Side chains at the interface of a minibinder and a Bacteroidales protein

The target is a dinitrogenase iron-molybdenum cofactor biosynthesis domain-containing protein from Bacteroidales, or one domain of it. Its site consists mainly of a helix and nearby loops. All structures and outcomes here are computed predictions, untested by experiment.

Target sequence: MIIAISIDKEDNLDQPVSENFGRSQWFCLYNTDTKIVRFIENIAGAAKQNAGIKTINFLLELNVDIVVSGRFGTIATVLLREKNIQIIIPQKTKILSEIINQLKNQKL

Starting 94-residue minibinder: MSNFEIFLETLEKINKAEEDDDVHYQIYVRKDKDGSKTLIVIRKVHDKKGKPRYEEYQIPVTEEVKKRLKELIEKYKGNPNLKLALKIIYKFMQ

Structure prediction before any mutation:
């Protein structure tokens, strides 16, 4: 499975998960099969309009199965569910490295 | 106010929003054990202490609800993103 975690900095494992799914500047992609973690820029996040929908299309091209963000819009959640992309909103632990460690140690 | 009227109010608030960046509302269709379907509207509210609470409104998917959903798709055609979301909701009602 491919898990995308919305974040705003390219290379900082101590950063919090972004509170804005559609306009996060980056995603941390975690592949549960290969255990590879990589960072990818979300060019769609800078769109003047429809950033949420464009970000969803970007994640679909990356074969993302699960998306983690601090907050999602209502229209985005309708679209993500229709595409069978699971949504996770972390409650207490919002630090990227801690979320990755939880994902490595537990199944979703 | 009926649960369907809550749904209508929710759509109008989403339509007036400049950007889809706030999860005050969640809308989806649930398939029930008997094969019938229910439209679920969840509203995030805050209690007197500022803690988030979720209110859930259930609307049985009847033929009348499906008919009204088609009318709502036309009503909101000027908002392409909301129109798309309504078409997806309607698809799950079928």
């Amino acid at each position: 499975m491919i898990i995308a975690i919305s974040i705003d900095k390219e290379d900082n494992l101590d950063q919090p998960v972004s509170e804005n799914f559609g306009r996060s500047q980056w995603f941390c992609l975690y592949n549960t099969d290969t255990k590879i973690v990589r960072f990818i820029e979300n060019i769609a996040g800078a769109a003047k309009q429809n950033a949420g929908i464009k970000t969803i299309n970007f994640l679909l091209e990356l074969n993302v199965d699960i998306v983690v963000s601090g907050r999602f819009g209502t229209i985005a959640t309708v679209l993500l569910r229709e595409k069978n992309i699971q949504i996770i909103i972390p409650q207490k632990t919002k630090i990227l490295s801690e979320i990755i460690n939880q994902l490595k140690n537990q199944k979703l | 106010m009926s649960n369907f009227e809550i749904f209508l109010e929710t759509l109008e608030k989403i339509n007036k929003a400049e950007e889809d960046d706030d999860v005050h509302y969640q809308i989806y269709v649930r398939k029930d054990k008997d094969g019938s379907k229910t439209l679920i509207v969840i509203r995030k509210v805050h209690d007197k202490k500022g803690k988030p609470r979720y209110e859930e409104y259930q609307i049985p998917v009847t033929e009348e609800v499906k008919k009204r959903l088609k009318e709502l798709i036309e009503k909101y055609k000027g908002n392409p993103n909301l129109k798309l979301a309504l078409k997806i909701i309607y698809k799950f009602m079928q």

Target helix residues T74 to E82 form the center of the site, flanked by loop residues including R23, N50 and R71. Each candidate is made from the best design so far, called the reference, and compared with it.

1. Q: Binder I88, in helix 3, rests against target V78, L79 and E82. After I88K, does the binder bind more or less avidly?

A: Far less avidly, the prediction says. No reliable bound arrangement emerges, so the new contacts are unknown. Placing a charge against hydrophobic V78 and L79 probably costs more than pairing with E82 could repay.

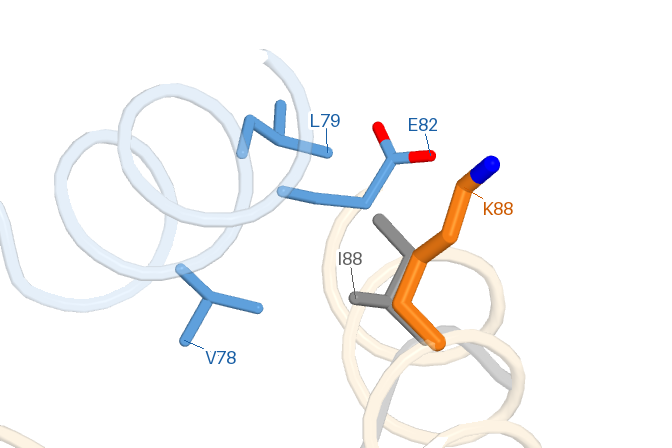
I88K overlaid on the reference pose by target V78, L79 and E82, with the old side chain gray, the new one orange and target residues blue. Dashes in these pictures mark polar contacts in a single prediction; some don't hold up in repeat predictions, and the text doesn't count them.

2. Q: Binder F92, further along helix 3, leans on target E82. How is binding affected by F92N?

A: Positively, and by a large predicted margin, so this becomes the reference. N92 only grazes E82. Elsewhere, binder D21 meets target N20, and the backbone of binder V23 gains hydrogen bonds to target T74. Removing a bulky ring from beside a carboxylate may let the binder settle more comfortably.

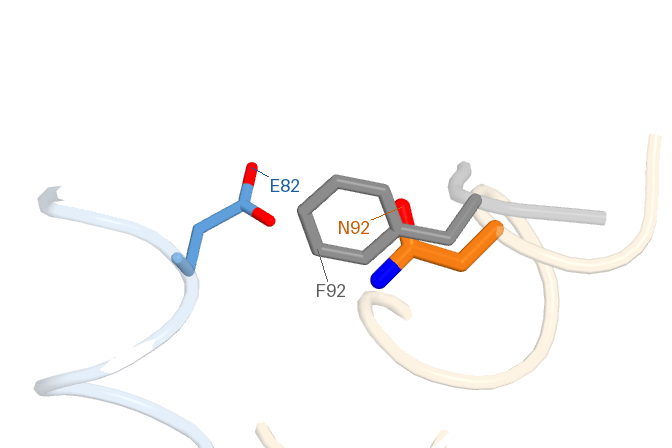
F92N beside target E82.

3. Q: Binder Y25, in strand 1, hydrogen-bonds to target T74 through its backbone. What would you expect from Y25G?

A: Expect stronger binding, probably; the reference now carries F92N/Y25G. Glycine keeps the backbone bond, and binder Q26 comes to lie against target T77. The ring was apparently dispensable, and the extra room or flexibility may help the strand fit.

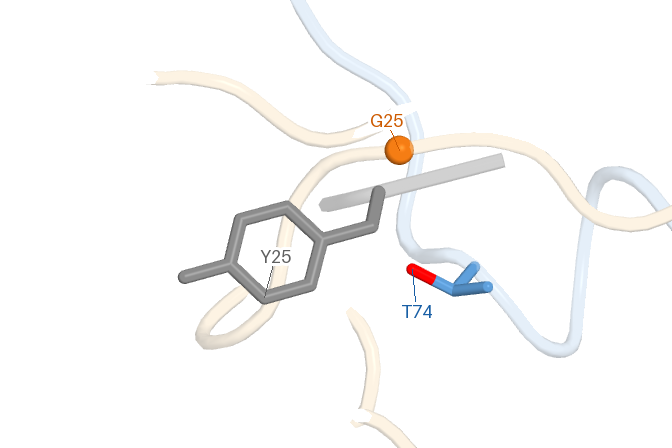
Y25G beside target T74.

4. Q: Binder H46, in strand 2, has no lasting contact with the target. Does the H46E variant gain, hold or lose affinity?

A: Predicted affinity holds about level, and the reference stays. Glutamate finds no steady partner either, which likely explains why the added charge matters so little.

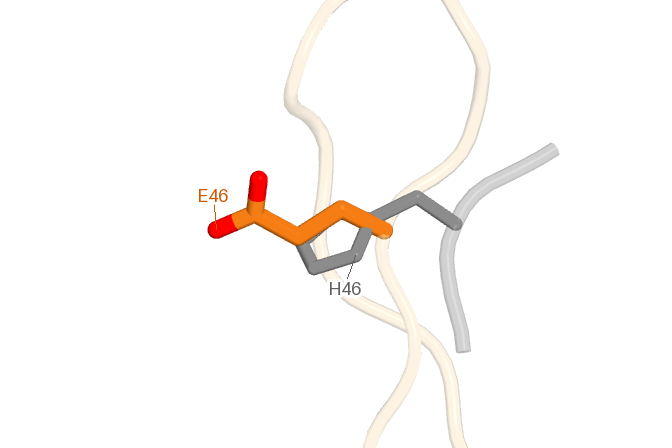
H46E, with no target residue near enough to draw.

5. Q: Binder E19, in a loop, forms a salt bridge with target R23. Give me a call on E19D: keep, cut, or indifferent?

A: Indifferent; computed binding is essentially flat, so E19 remains. Aspartate still pairs with R23, suggesting that the loop or the long arginine can make up for the shorter reach.

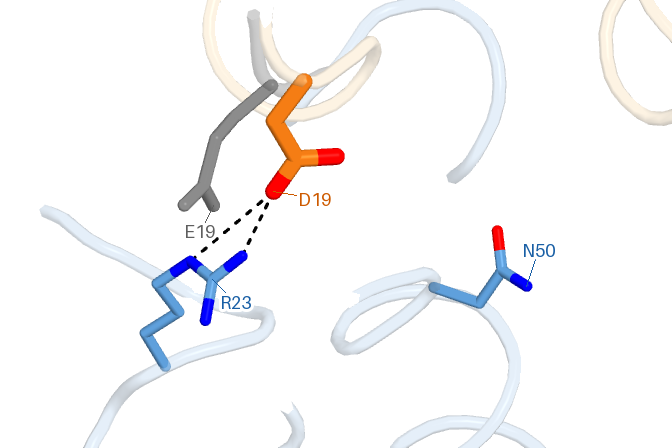
E19D with target R23 and N50.

6. Q: Binder T10, in helix 1, makes no consistent target contact. After T10Y, does the binder bind more or less avidly?

A: Apparently neither; modelled binding looks unchanged, and the substitution is set aside. Tyrosine reaches target T74, both packing against it and hydrogen-bonding to it. The contacts do not explain why this brings no gain.

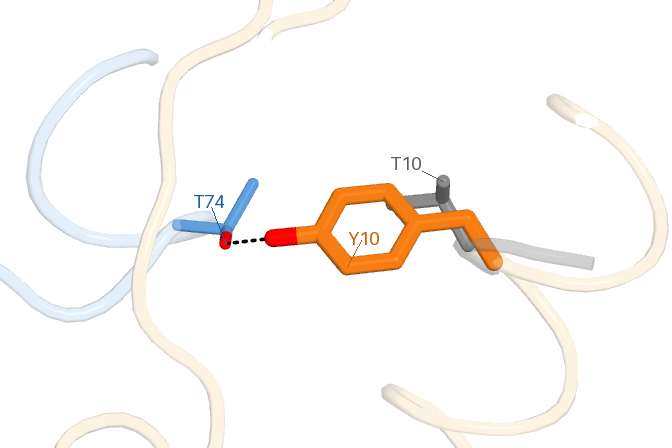
T10Y beside target T74.

7. Q: Binder D20, in a loop, touches target G73 and I75 and hydrogen-bonds to the backbone of T74, I75 and A76. How is binding affected by D20V?

A: Negatively, in the prediction. Valine loses those bonds and merely brushes I75. The first turn of a helix exposes backbone NH groups, and aspartate probably caps them here, as a hydrocarbon side chain cannot.

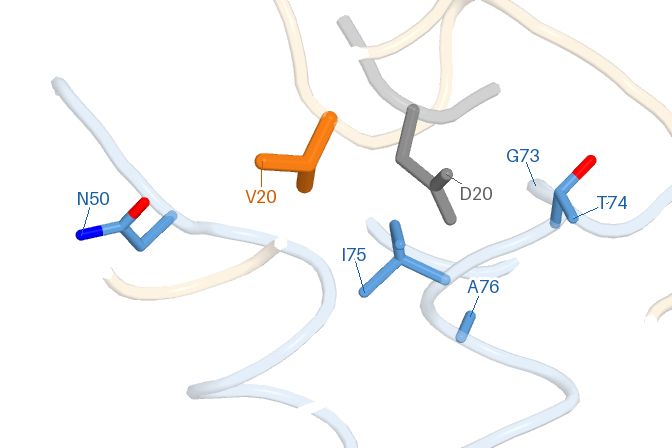
D20V with target N50, G73, T74, I75 and A76.

8. Q: In the current reference, binder I88 sits against target V78 and E82. What would you expect from I88Y?

A: Expect much weaker binding. Tyrosine retains only V78, and the binder shifts. Binder I27, Y54 and L84 gain contacts with target T74, R71 and V78, respectively. However, binder I14 and D20 lose their packing on target T74 and I75, and the salt bridge to target R23 breaks. The ring seems too large for the original fit.

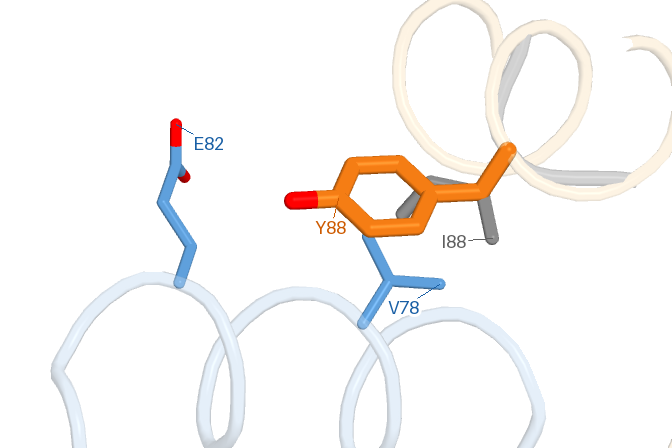
I88Y by target V78 and E82, with the reference overlaid on the candidate's pose.

9. Q: Binder A85, in helix 3, nestles against target I75 and V78. Does the A85L variant gain, hold or lose affinity?

A: It loses predicted affinity. Leucine touches the same residues and matches their hydrophobic character, so size is the likelier problem: a methyl group may be all that fits well between these helices.

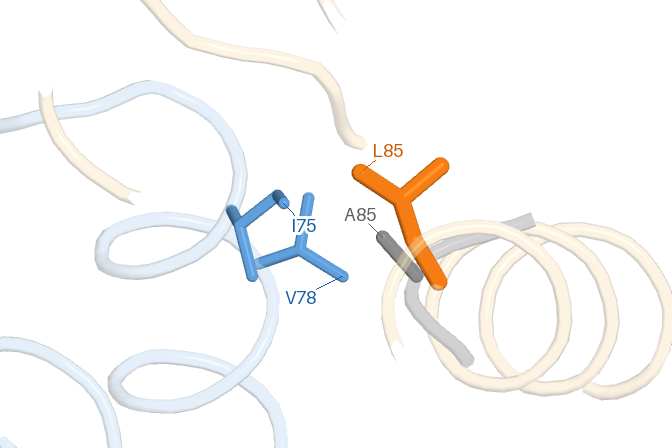
A85L with target I75 and V78.

10. Q: Binder I14, in helix 1, lies against target T74 and I75. Your call on I14H: keep, cut, or indifferent?

A: Cut; modelled binding worsens. Histidine keeps both contacts and adds a hydrogen bond to T74. That bond may simply replace one with water, while the polar ring covers I75 less well than isoleucine does.

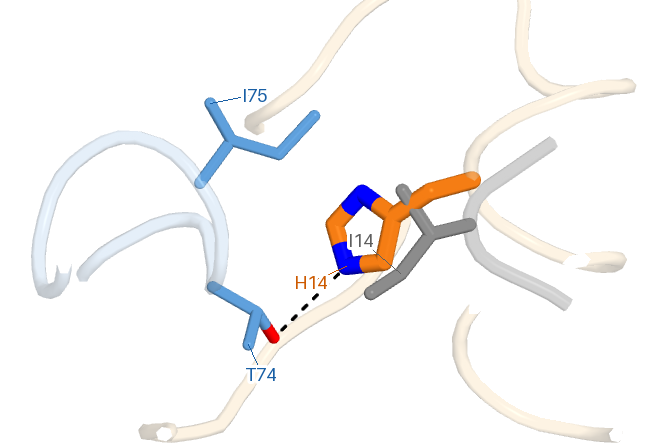
I14H with target T74 and I75.

11. Q: Return to binder E19 and its salt bridge with target R23. After E19Q, is binding more or less avid?

A: Neither, by the prediction, so E19 again remains. Neutral glutamine hydrogen-bonds to R23. Together with E19D, this suggests that neither exact length nor a full charge is critical here.

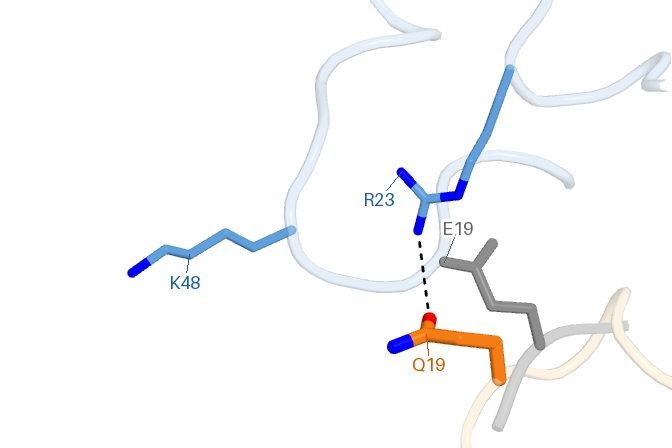
E19Q with target R23 and K48.

12. Q: Consider binder I88 again, packed against target V78 and E82. How is binding affected by I88W?

A: Negatively, with a large computed loss. Tryptophan touches both residues and hydrogen-bonds to E82, but the binder moves. Binder D21 gains contacts with target T74 and I75, while binder I14 and D20 lose packing there and binder V23 loses its bond to the T74 backbone. As with tyrosine, bulk probably dislodges the wider interface.

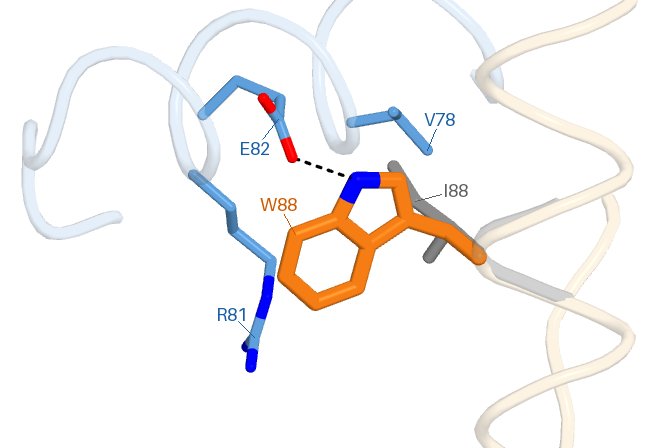
I88W by target V78, R81 and E82, with the reference overlaid on the candidate's pose.

13. Q: Binder I89, in helix 3, contacts target V78. What would you expect from I89P?

A: Expect far weaker binding. The binder can no longer be placed on the target with confidence. Proline lacks the backbone NH that a helix relies on, so it likely distorts helix 3 as well as removing isoleucine's packing.

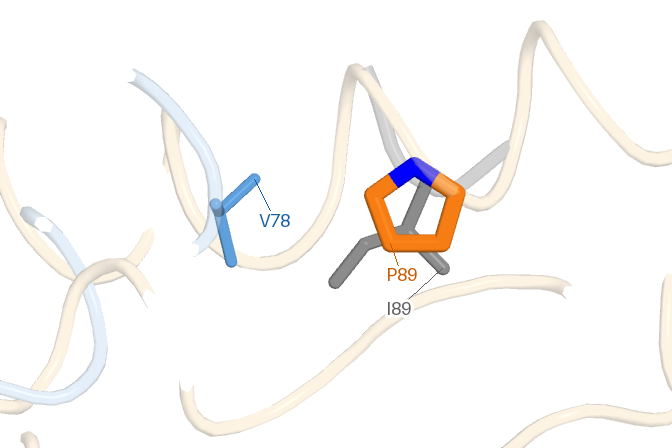
I89P overlaid on the reference pose by target V78.

14. Q: Binder D20 packs against target G73 and I75 and bonds to the backbone from T74 to A76. Does the D20L variant gain, hold or lose affinity?

A: Affinity is predicted to fall. Leucine packs against I75 but makes none of the hydrogen bonds. Since valine also fares worse, hydrophobic contact seems a poor trade for aspartate's polar bonds.

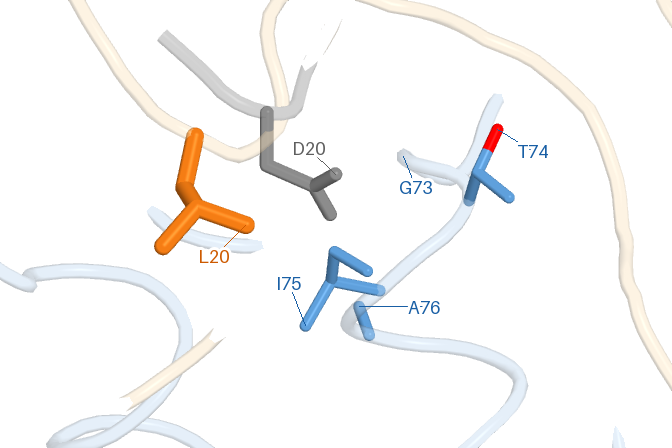
D20L with target G73, T74, I75 and A76.

15. Q: Binder K44, in strand 2, makes only glancing contact with target R71. Your call on K44E: keep, cut, or indifferent?

A: Keep; predicted binding improves, and K44E joins the reference. Glutamate forms a salt bridge with R71, plausibly turning repulsion into attraction. Compare H46E, where an added acid finds no partner: placement seems to matter more than overall charge.

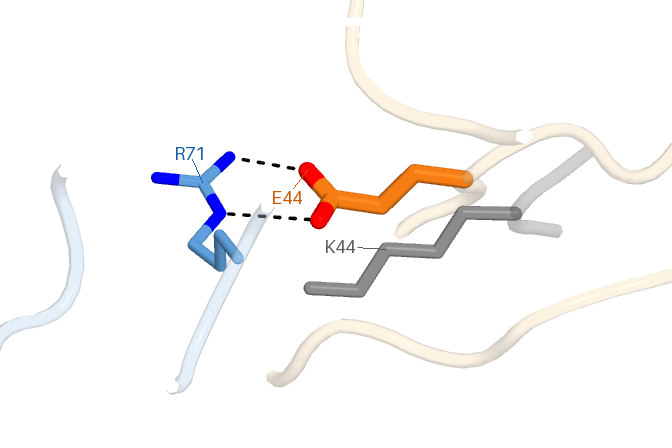
K44E beside target R71.

16. Q: Binder A85 tucks its methyl group against target I75 and V78. After A85Y, does the binder bind more or less avidly?

A: Much less avidly, as modelled. Tyrosine touches target T74 and V78 but leaves I75. Binder D20, N81 and L84 also lose their packing on target I75, I53 and L79, respectively. The ring probably wedges the surfaces apart, a stronger form of the crowding inferred for leucine.

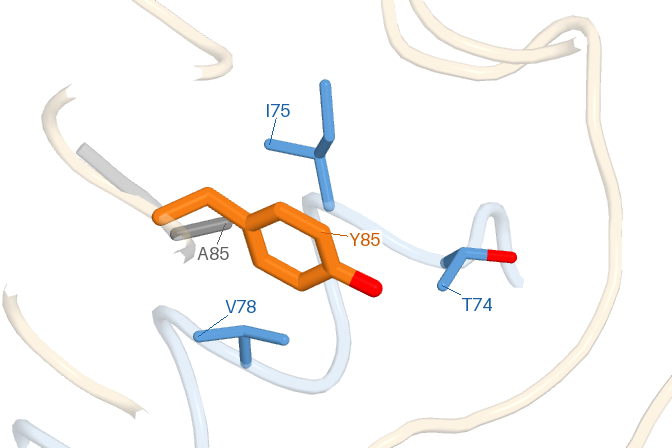
A85Y with target T74, I75 and V78.

The best design overall is Y25G/K44E/F92N. Its interface is confidently modelled, and it is predicted to bind far better than the start.

Final sequence: MSNFEIFLETLEKINKAEEDDDVHGQIYVRKDKDGSKTLIVIREVHDKKGKPRYEEYQIPVTEEVKKRLKELIEKYKGNPNLKLALKIIYKNMQ

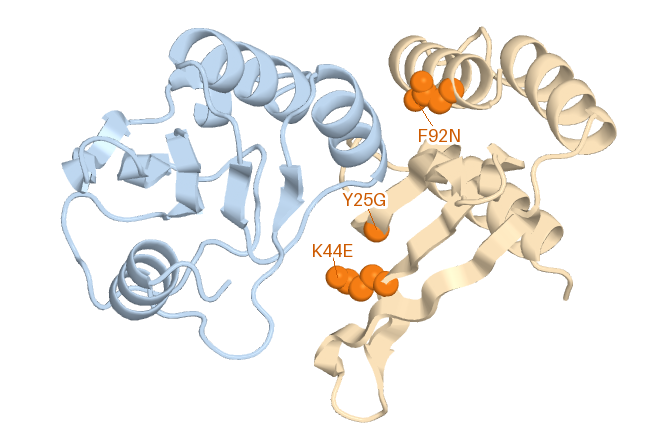
The whole final complex, with the target pale blue, the binder pale orange and the Y25G/K44E/F92N substitutions as orange spheres.

So what does this target want from a binder? The predictions favor compact hydrophobic side chains against target T74, I75, V78 and L79: isoleucine at binder positions 14, 88 and 89 and alanine at 85, with L84 alongside. They favor aspartate at binder 20, near the start of the target helix, although in the final model neighboring D21 makes the hydrogen bonds to that first turn. Binder positions 23 and 25 hold target F72 and T74 through their backbones, with glycine preferred to tyrosine at 25.

Around that core, the predictions favor glutamate at binder 44, facing target R71, and small, polar asparagine over phenylalanine at binder 92. Binder 19 can meet target R23 with either an acid or an amide. They disfavor lysine or large rings at binder 88, added bulk at 85, proline at 89, histidine at 14 and hydrophobic replacements at 20, even where the substitution adds a contact.